The target is a GNAT family protein from Bacillales.

Target sequence: MNNDLILGIESDEKELVGWIFLKDIDHGHGRASIGILLSSESRGHGYGRMAMKQMIDLGFKQLRLNKIYLTTRGINEQAIALYEKIGFIIEGKLRNHAYVDGKYVDTYFMGILASEWNK

Starting minibinder sequence: MKNISLSGQYIEPVRDEDGEEVYKVMVIQFINGELRINTRELSGDLSEEEVEEEAEKWLEEVRSQ

The two are predicted to dock like this:
Amino acid sequence: MNNDLILGIESDEKELVGWIFLKDIDHGHGRASIGILLSSESRGHGYGRMAMKQMIDLGFKQLRLNKIYLTTRGINEQAIALYEKIGFIIEGKLRNHAYVDGKYVDTYFMGILASEWNK
Amino acid sequence: MKNISLSGQYIEPVRDEDGEEVYKVMVIQFINGELRINTRELSGDLSEEEVEEEAEKWLEEVRSQ
Repeated sequence: MNNDLILGIESDEKELVGWIFLKDIDHGHGRASIGILLSSESRGHGYGRMAMKQMIDLGFKQLRLNKIYLTTRGINEQAIALYEKIGFIIEGKLRNHAYVDGKYVDTYFMGILASEWNK
Repeated sequence: MKNISLSGQYIEPVRDEDGEEVYKVMVIQFINGELRINTRELSGDLSEEEVEEEAEKWLEEVRSQ
């Protein structure tokens, strides 16, 4: 049995636009990884921000987690900016951690704590 | 700006009020930002596959309402 929480994301038109998930849920340490997957046609509509905020709120308030974290590629500047606006803080840089489009790129580790979530 | 709905399920083994192991199945929805959680307990004697099948069936029932 998988210890992941996965929610499908539907638009107002009842179209599946993506998935949002908490992975590696660790109740002992009070933490989980968050991830989101949107179809390319679904980007640019604010779905990612809305889904992320709702999942973070669920993780802290219903699952009683203390920390939610993620990794993202350093070239993904738009996503990093979004995560910072939500309240994630960069906690580390994994140098040349991924190979993308013929070059090595950094991976950023970001986290947000329950004490920082004021919703 | 457009809205979204989120839905899915979460299953964890727990002990009921009599101390018996059961599977707690949560069906989770966000409808226009409003959280709704429905919970059922399934027998601990079910296999993990049977629990997952029953939970998925319930989720689809909730989604179709």

All structures and binding effects described here are computed, with none measured experimentally.

Trial 1: What happens on mutating the binder's glycine 33 to aspartate and isoleucine 37 to serine?

Result: The pair is predicted to diminish binding. Asp33, in a loop, gains a hydrogen bond to target Gln54, but Ser37 on the third strand hardly reaches target Gln62, where isoleucine packed. Binder Phe30 also loses target Leu7, so the lost packing may outweigh the new bond. The starting design remains the parent sequence.

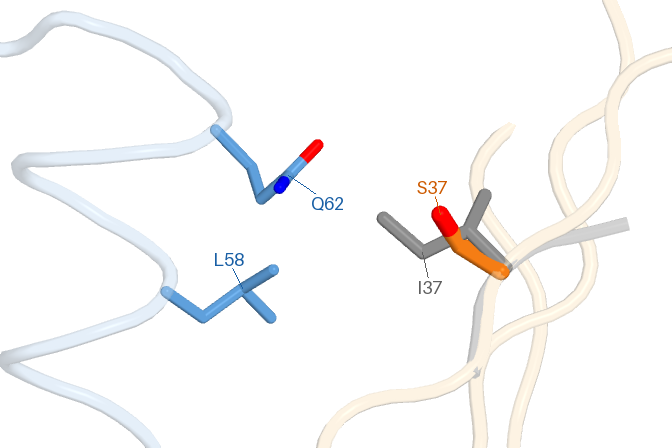
Isoleucine 37 to serine near target Leu58 and Gln62, with the old side chain gray, the new one orange and target residues blue. Dashes in these pictures mark polar contacts in a single prediction; the text follows the consensus of the predictions, so the two can differ.

Trial 2: How does the binder respond to isoleucine 4 to valine and phenylalanine 30 to leucine?

Result: Affinity is expected to fall sharply. In the opening loop, Val4 keeps isoleucine's packing partners and adds a backbone hydrogen bond to target Gln54. On the second strand, Leu30 retains target Gln54 but loses Leu7 and Leu58, while binder Asn3 loses its hydrogen bonds to target Asp12. Both replacements are hydrophobic but smaller, and may fill the surface less well.

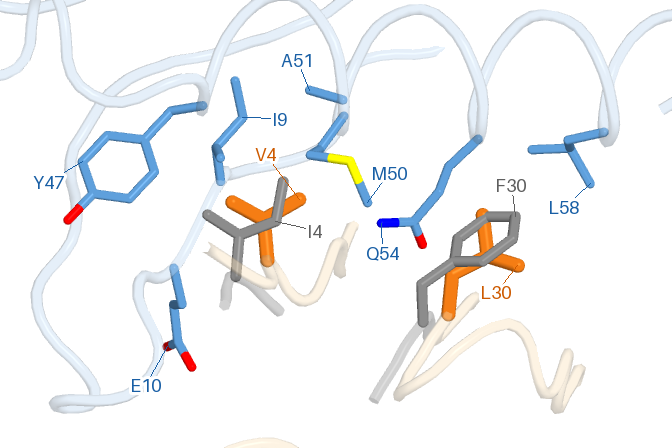
Isoleucine 4 to valine and phenylalanine 30 to leucine, with target Ile9, Tyr47, Gln54 and Leu58.

Trial 3: What about tyrosine 23 to glutamine on the binder's second strand, with arginine 63 to phenylalanine in its helix?

Result: These mutations are predicted to destabilize the complex severely. Tyr23 originally rests against target Met1, and Arg63 grazes target Gly8. The variant cannot be placed reliably on the target, leaving no new contacts to show which mutation matters more.

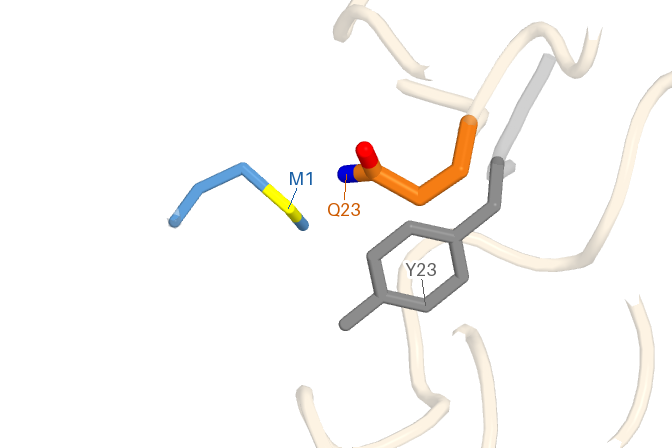
Tyrosine 23 to glutamine beside target Met1.

Trial 4: What comes of changing the binder's tyrosine 10 to lysine and arginine 63 to asparagine?

Result: The change is computed to be highly unfavorable, with no dependable binding arrangement. In the parent sequence, Tyr10 on the first strand hydrogen-bonds to target Asn3 and His27 and lies against Asp4, Leu5, Ile25 and Leu63. A flexible, charged lysine probably suits that partly hydrophobic patch poorly, although its effect is not separated from that of Asn63.

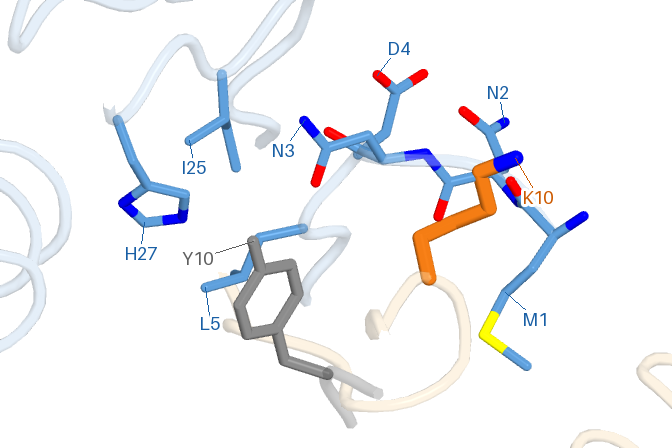
Tyrosine 10 to lysine, overlaid on the parent's pose near target Asn3, Leu5, Ile25 and His27.

Trial 5: What is the effect of lysine 2 to arginine and serine 5 to threonine in the binder?

Result: Predicted binding is essentially unchanged, and the parent sequence stays. Arg2 lies against target His45 and Tyr47, just as lysine does. Thr5 preserves the backbone hydrogen bond to target Glu10, a strand-to-strand link that does not directly use the side chain.

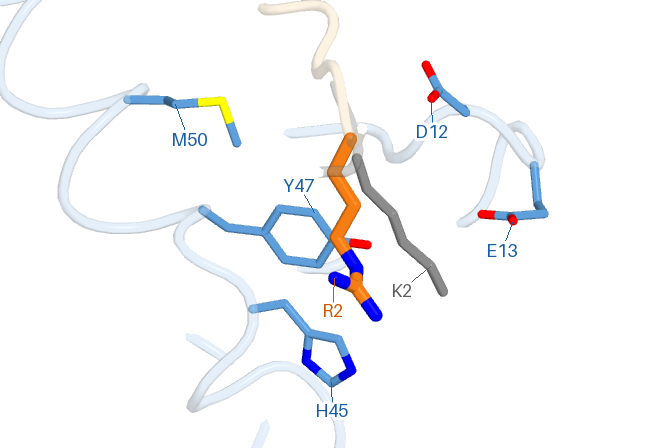
Lysine 2 to arginine near target Asp12, His45 and Tyr47.

Trial 6: How does the binder fare with methionine 1 to serine and glutamate 12 to glutamine?

Result: The pair is predicted to boost binding, and both mutations enter the parent sequence. On the first strand, Glu12 only brushes target His27, whereas Gln12 packs against it and forms a hydrogen bond. A neutral amide can both donate and accept hydrogen bonds, which may suit this histidine. Ser1 gains a faint contact with target Asp12 and could also contribute.

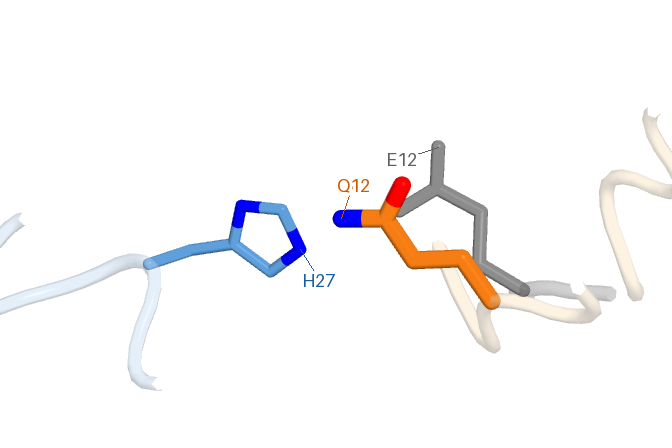
Glutamate 12 to glutamine beside target His27.

Trial 7: What follows from isoleucine 11 to leucine on the binder's first strand and glutamate 48 to phenylalanine in its helix?

Result: Together they are expected to reduce affinity greatly. Both original residues contact target Met1. Leu11 loses that contact, and Phe48 keeps it but cannot make glutamate's hydrogen bond to the Met1 backbone. Binder Tyr23 and Gln12 also lose target Met1 and His27, respectively, suggesting that the new shapes disturb this end of the interface.

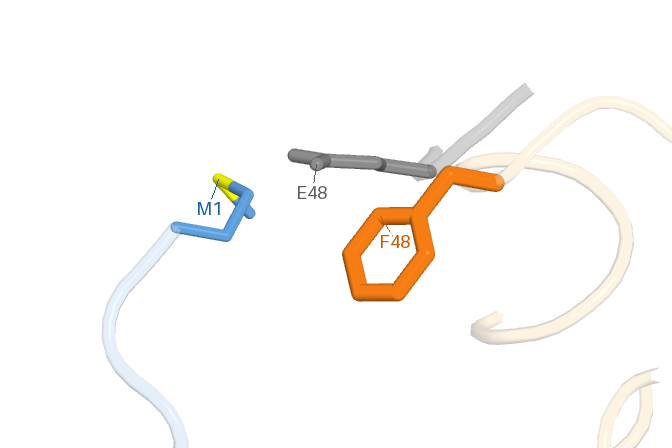
Glutamate 48 to phenylalanine beside target Met1.

Trial 8: What if the binder takes glutamine 9 to tyrosine and glutamate 52 to arginine?

Result: This combination is predicted to stabilize the complex and becomes the parent sequence. Tyr9, like glutamine, only skims the target strand around Leu5 and Ile6. In the helix, Arg52 packs against target Met1 and hydrogen-bonds to the Asn2 backbone, plausibly because it offers reach and hydrogen-bond donors that glutamate lacks. Elsewhere, binder Met26 gains target Leu63 and binder Arg63 forms a salt bridge with target Glu10, though binder Tyr10 loses its hydrogen bond to target Asn3.

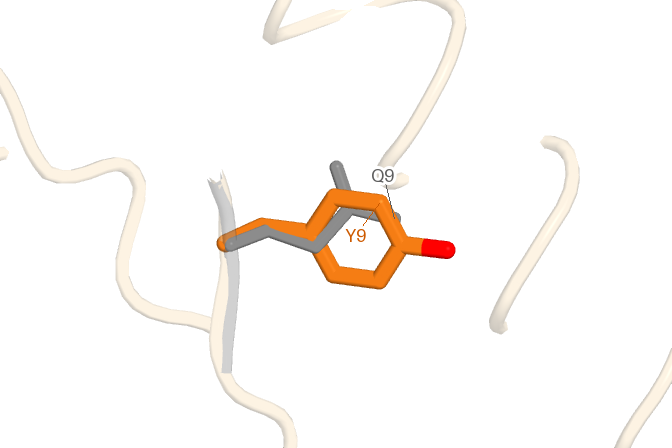
Glutamine 9 to tyrosine, with no target residue near enough to draw.

Trial 9: What do isoleucine 4 to asparagine and tyrosine 10 to glycine do to the binder?

Result: Binding is predicted to diminish steeply. Ile4 sits among target Ile9, Tyr47, Met50 and Ala51. Polar Asn4 keeps only Tyr47 of these, while adding a backbone hydrogen bond to target Asp12. Gly10 has no side chain to replace tyrosine's broad packing or its bond to target His27, so two anchors appear to be weakened at once.

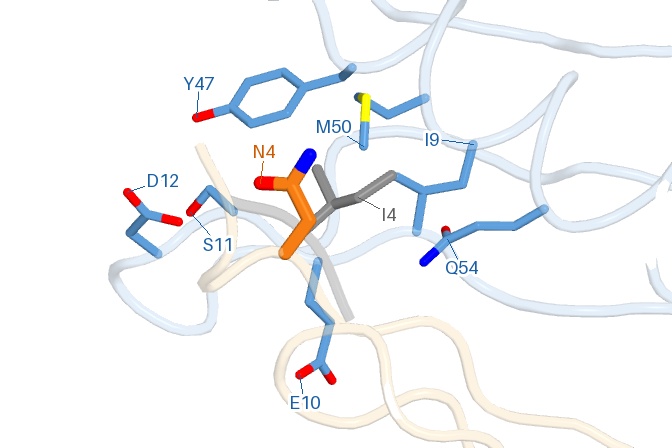
Isoleucine 4 to asparagine near target Ile9, Asp12, Tyr47 and Met50.

Trial 10: How about the binder's proline 13 to asparagine together with isoleucine 28 to asparagine?

Result: The pair is computed to be strongly unfavorable, and no trustworthy complex emerges. Pro13 has little contact to lose, but Ile28 on the second strand meets target Leu5, Leu7 and Leu58. Burying a polar amide among leucines, whose side chains offer no hydrogen bonds, is a likely cost.

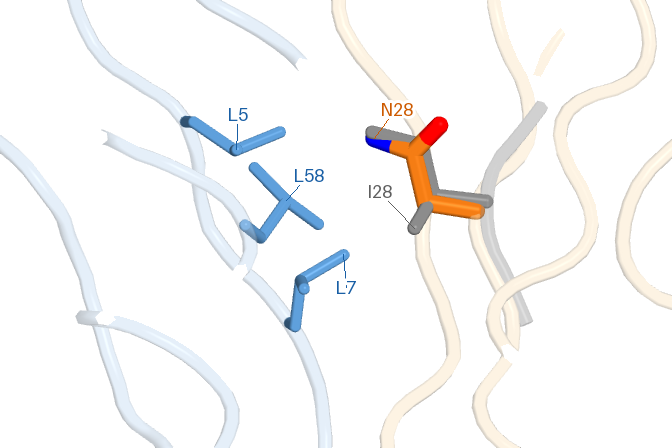
Isoleucine 28 to asparagine among target Leu5, Leu7 and Leu58.

Trial 11: Where do isoleucine 11 to valine and glutamate 48 to alanine leave the binder?

Result: Expected affinity holds about level, and neither mutation is kept. Both smaller residues still touch target Met1, although the hydrogen bond from position 48 disappears, as does binder Arg52's packing against Met1. That bond seems dispensable, so its loss alone is unlikely to explain trial 7.

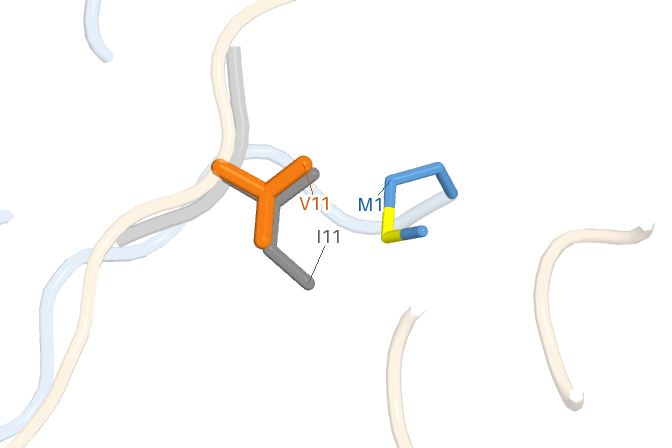
Isoleucine 11 to valine beside target Met1.

Trial 12: What happens with tyrosine 9 to tryptophan and glutamine 12 to alanine on the binder's first strand?

Result: The mutations are predicted to destabilize the complex substantially. Trp9 makes only glancing contacts, as tyrosine does, while the short Ala12 gives up target His27. Binder Tyr10, Met26 and Phe30 also lose packing against target His27, Leu63 and Leu7, respectively. The larger ring seems to offer nothing in return.

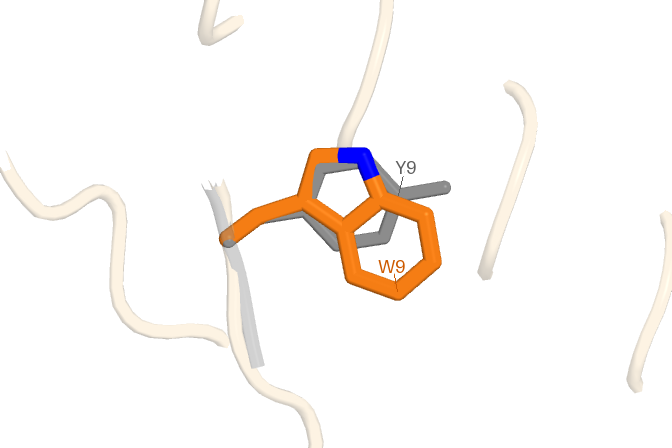
Tyrosine 9 to tryptophan, with no target residue close enough to show.

Trial 13: How does the binder respond to leucine 6 to glutamate, isoleucine 11 to methionine and proline 13 to phenylalanine?

Result: A large reduction in affinity is expected, and the binder's placement becomes uncertain. All three sit on the first strand, where Leu6 nestles among target Leu7, Ile9, Ile20, Ala51 and Gln54. A negative charge in this mostly nonpolar pocket is a plausible cause, though the other mutations may share the blame.

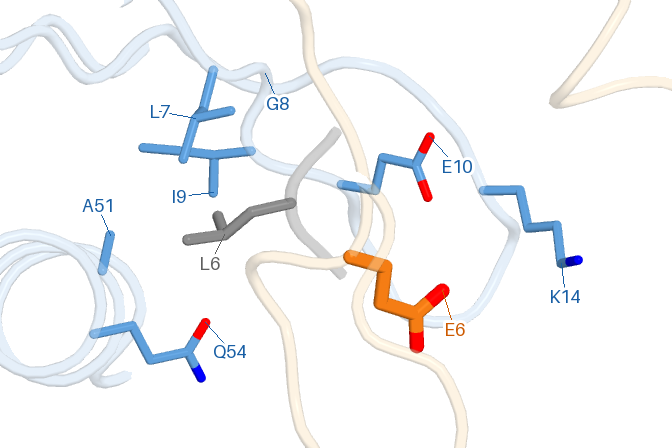
Leucine 6 to glutamate near target Leu7, Ile9, Ala51 and Gln54.

Trial 14: What about leucine 6 to methionine, serine 7 to valine and glutamate 48 to aspartate in the binder?

Result: The set is computed to be roughly neutral, so the parent sequence stands. Met6, flexible and hydrophobic, reaches the same pocket residues as leucine. Val7 maintains the backbone hydrogen bond to target Gly8. The shorter Asp48 still contacts target Met1 without hydrogen-bonding to it, again suggesting that this bond is optional.

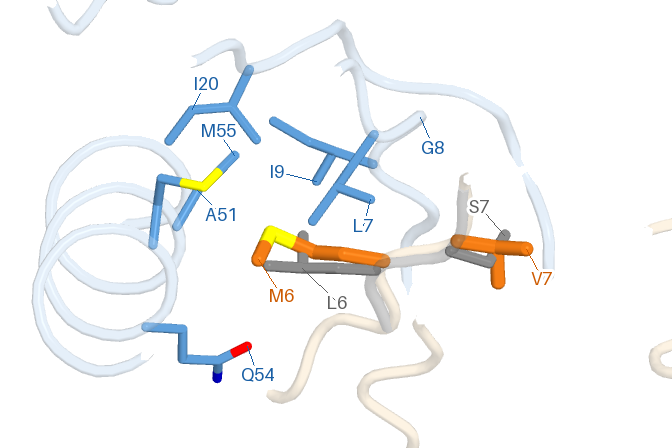
Leucine 6 to methionine and serine 7 to valine, with target Leu7, Gly8, Ile9 and Ile20.

Trial 15: What comes of the binder's tyrosine 10 to phenylalanine, tyrosine 23 to lysine and leucine 35 to arginine?

Result: They are predicted to diminish binding markedly. Phe10 retains much of the ring's packing but, lacking the hydroxyl, loses target His27, and Leu63 drops away too. Lys23 lets go of target Met1. On the third strand, Arg35 trades packing against target Leu58 and Gln62 for a salt bridge with Asp57, which apparently cannot offset the combined losses.

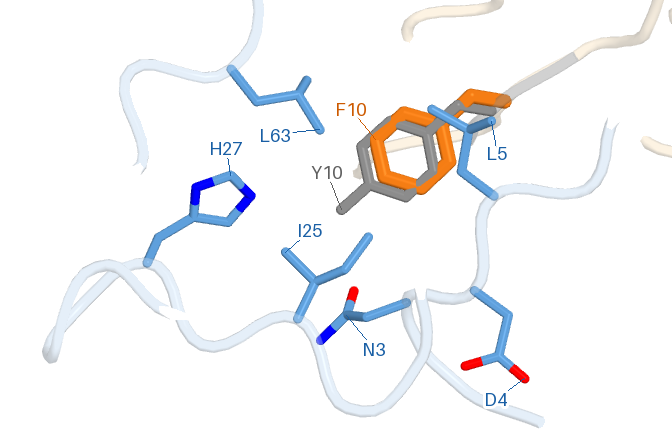
Tyrosine 10 to phenylalanine near target Leu5, Ile25, His27 and Leu63.

Trial 16: What is the effect of the binder's leucine 6 to methionine, arginine 15 to lysine and methionine 26 to tryptophan?

Result: The trio is expected to enhance affinity, and all three join the parent sequence. On the second strand, Trp26 covers target Gln62 as well as Leu63, which methionine already reached. Met6 keeps its pocket apart from target Ile20, and position 15 has no lasting contact either way. The broad indole ring is a plausible source of the gain, but it is not tested alone. Binder Arg52's packing and Arg63's salt bridge are lost, so neither seems essential.

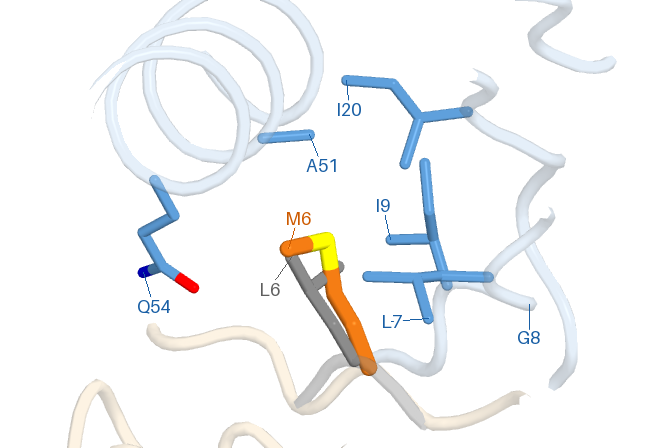
Leucine 6 to methionine near target Leu7, Ile9, Ile20 and Gln54.

Trial 17: What if the binder takes proline 13 to methionine and isoleucine 28 to tryptophan?

Result: This change is computed to be very unfavorable. Met13 makes no stable contact. Trp28 keeps isoleucine's partners and extends to target Gln62 and Leu63, but binder Trp26 loses Gln62, and binder Asn3 loses its bond to target Asp12. The bulky ring may crowd its neighbors even as it touches more of the target.

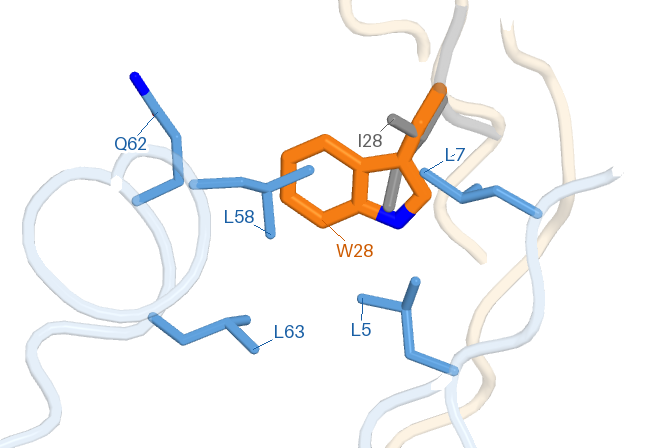
Isoleucine 28 to tryptophan with target Leu5, Leu7, Leu58, Gln62 and Leu63.

Trial 18: How does the binder fare with isoleucine 4 to methionine, tyrosine 10 to glutamine and arginine 52 to methionine?

Result: Strong destabilization of the complex is predicted. Met4 stays against the target helix but misses target Ile9, and Met52 loses arginine's light touch on target Met1. Gln10 replaces all of tyrosine's contacts with a hydrogen bond to the backbone of target Asp4, probably a poor exchange for an aromatic surface.

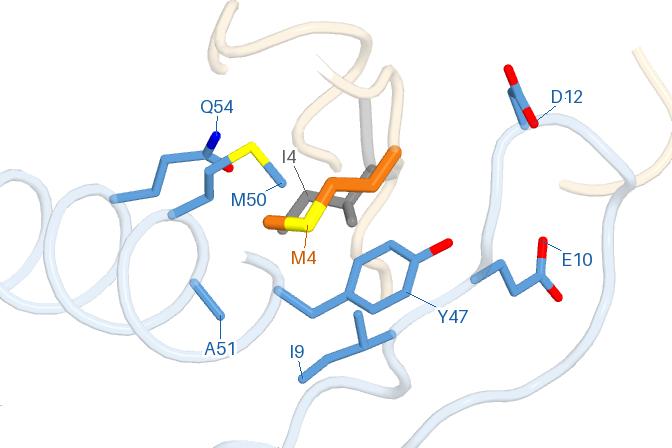
Isoleucine 4 to methionine near target Ile9, Tyr47, Met50 and Ala51.

Trial 19: What follows from the binder's asparagine 3 to histidine and methionine 6 to tryptophan?

Result: The pair is expected to reduce affinity sharply and is not kept. His3 loses the backbone hydrogen bond to target Asp12. Trp6 gains target Ile20 and a hydrogen bond to Gln54 but loses Ile9 and Ala51, suggesting that the rigid ring cannot settle where leucine and methionine fit.

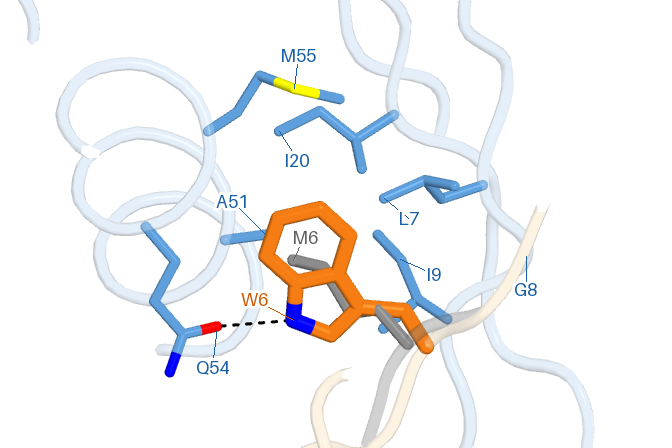
Methionine 6 to tryptophan near target Leu7, Ile9, Ile20, Ala51 and Gln54.

The best design comes from trial 16 and is predicted to bind far better than the start. It carries methionine 1 to serine, leucine 6 to methionine, glutamine 9 to tyrosine, glutamate 12 to glutamine, arginine 15 to lysine, methionine 26 to tryptophan and glutamate 52 to arginine.

Final sequence: SKNISMSGYYIQPVKDEDGEEVYKVWVIQFINGELRINTRELSGDLSEEEVREEAEKWLEEVRSQ

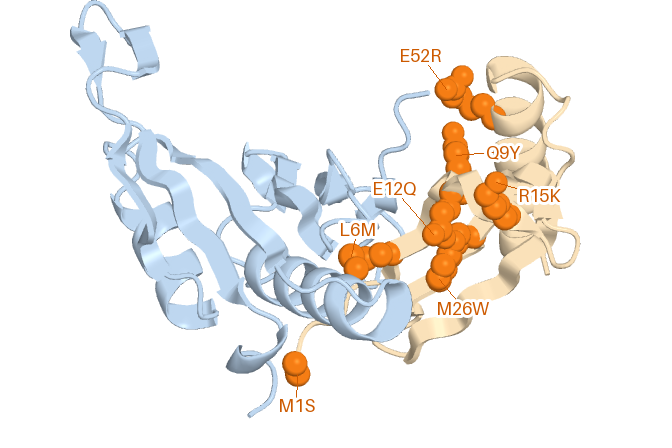
The final complex, with the target pale blue, the binder pale orange and side chains that differ from the start as orange spheres.

The predictions favor a binder strand that pairs with target Gly8 and Glu10 through the backbone of positions 7 and 5, where modest side-chain changes are tolerated. Around it, they favor hydrophobic residues of fitting size: isoleucine at 4, leucine or methionine at 6, and Ile28, Phe30, Leu35 and Ile37 over the target's leucine-rich patch and nearby Gln62. Binder Tyr10 appears to be another anchor, supplying both a ring and a hydroxyl.

At the edges, the favored designs carry Gln12 against target His27, Trp26 across target Gln62 and Leu63, and Ile11, Tyr23 and Arg52 near target Met1. Because mutations come in groups, these individual preferences remain inferences. The predictions argue against polar or charged residues at the hydrophobic anchors, against shrinking those anchors, and against tryptophan at binder positions 6 or 28, even when the change brings a new hydrogen bond or salt bridge.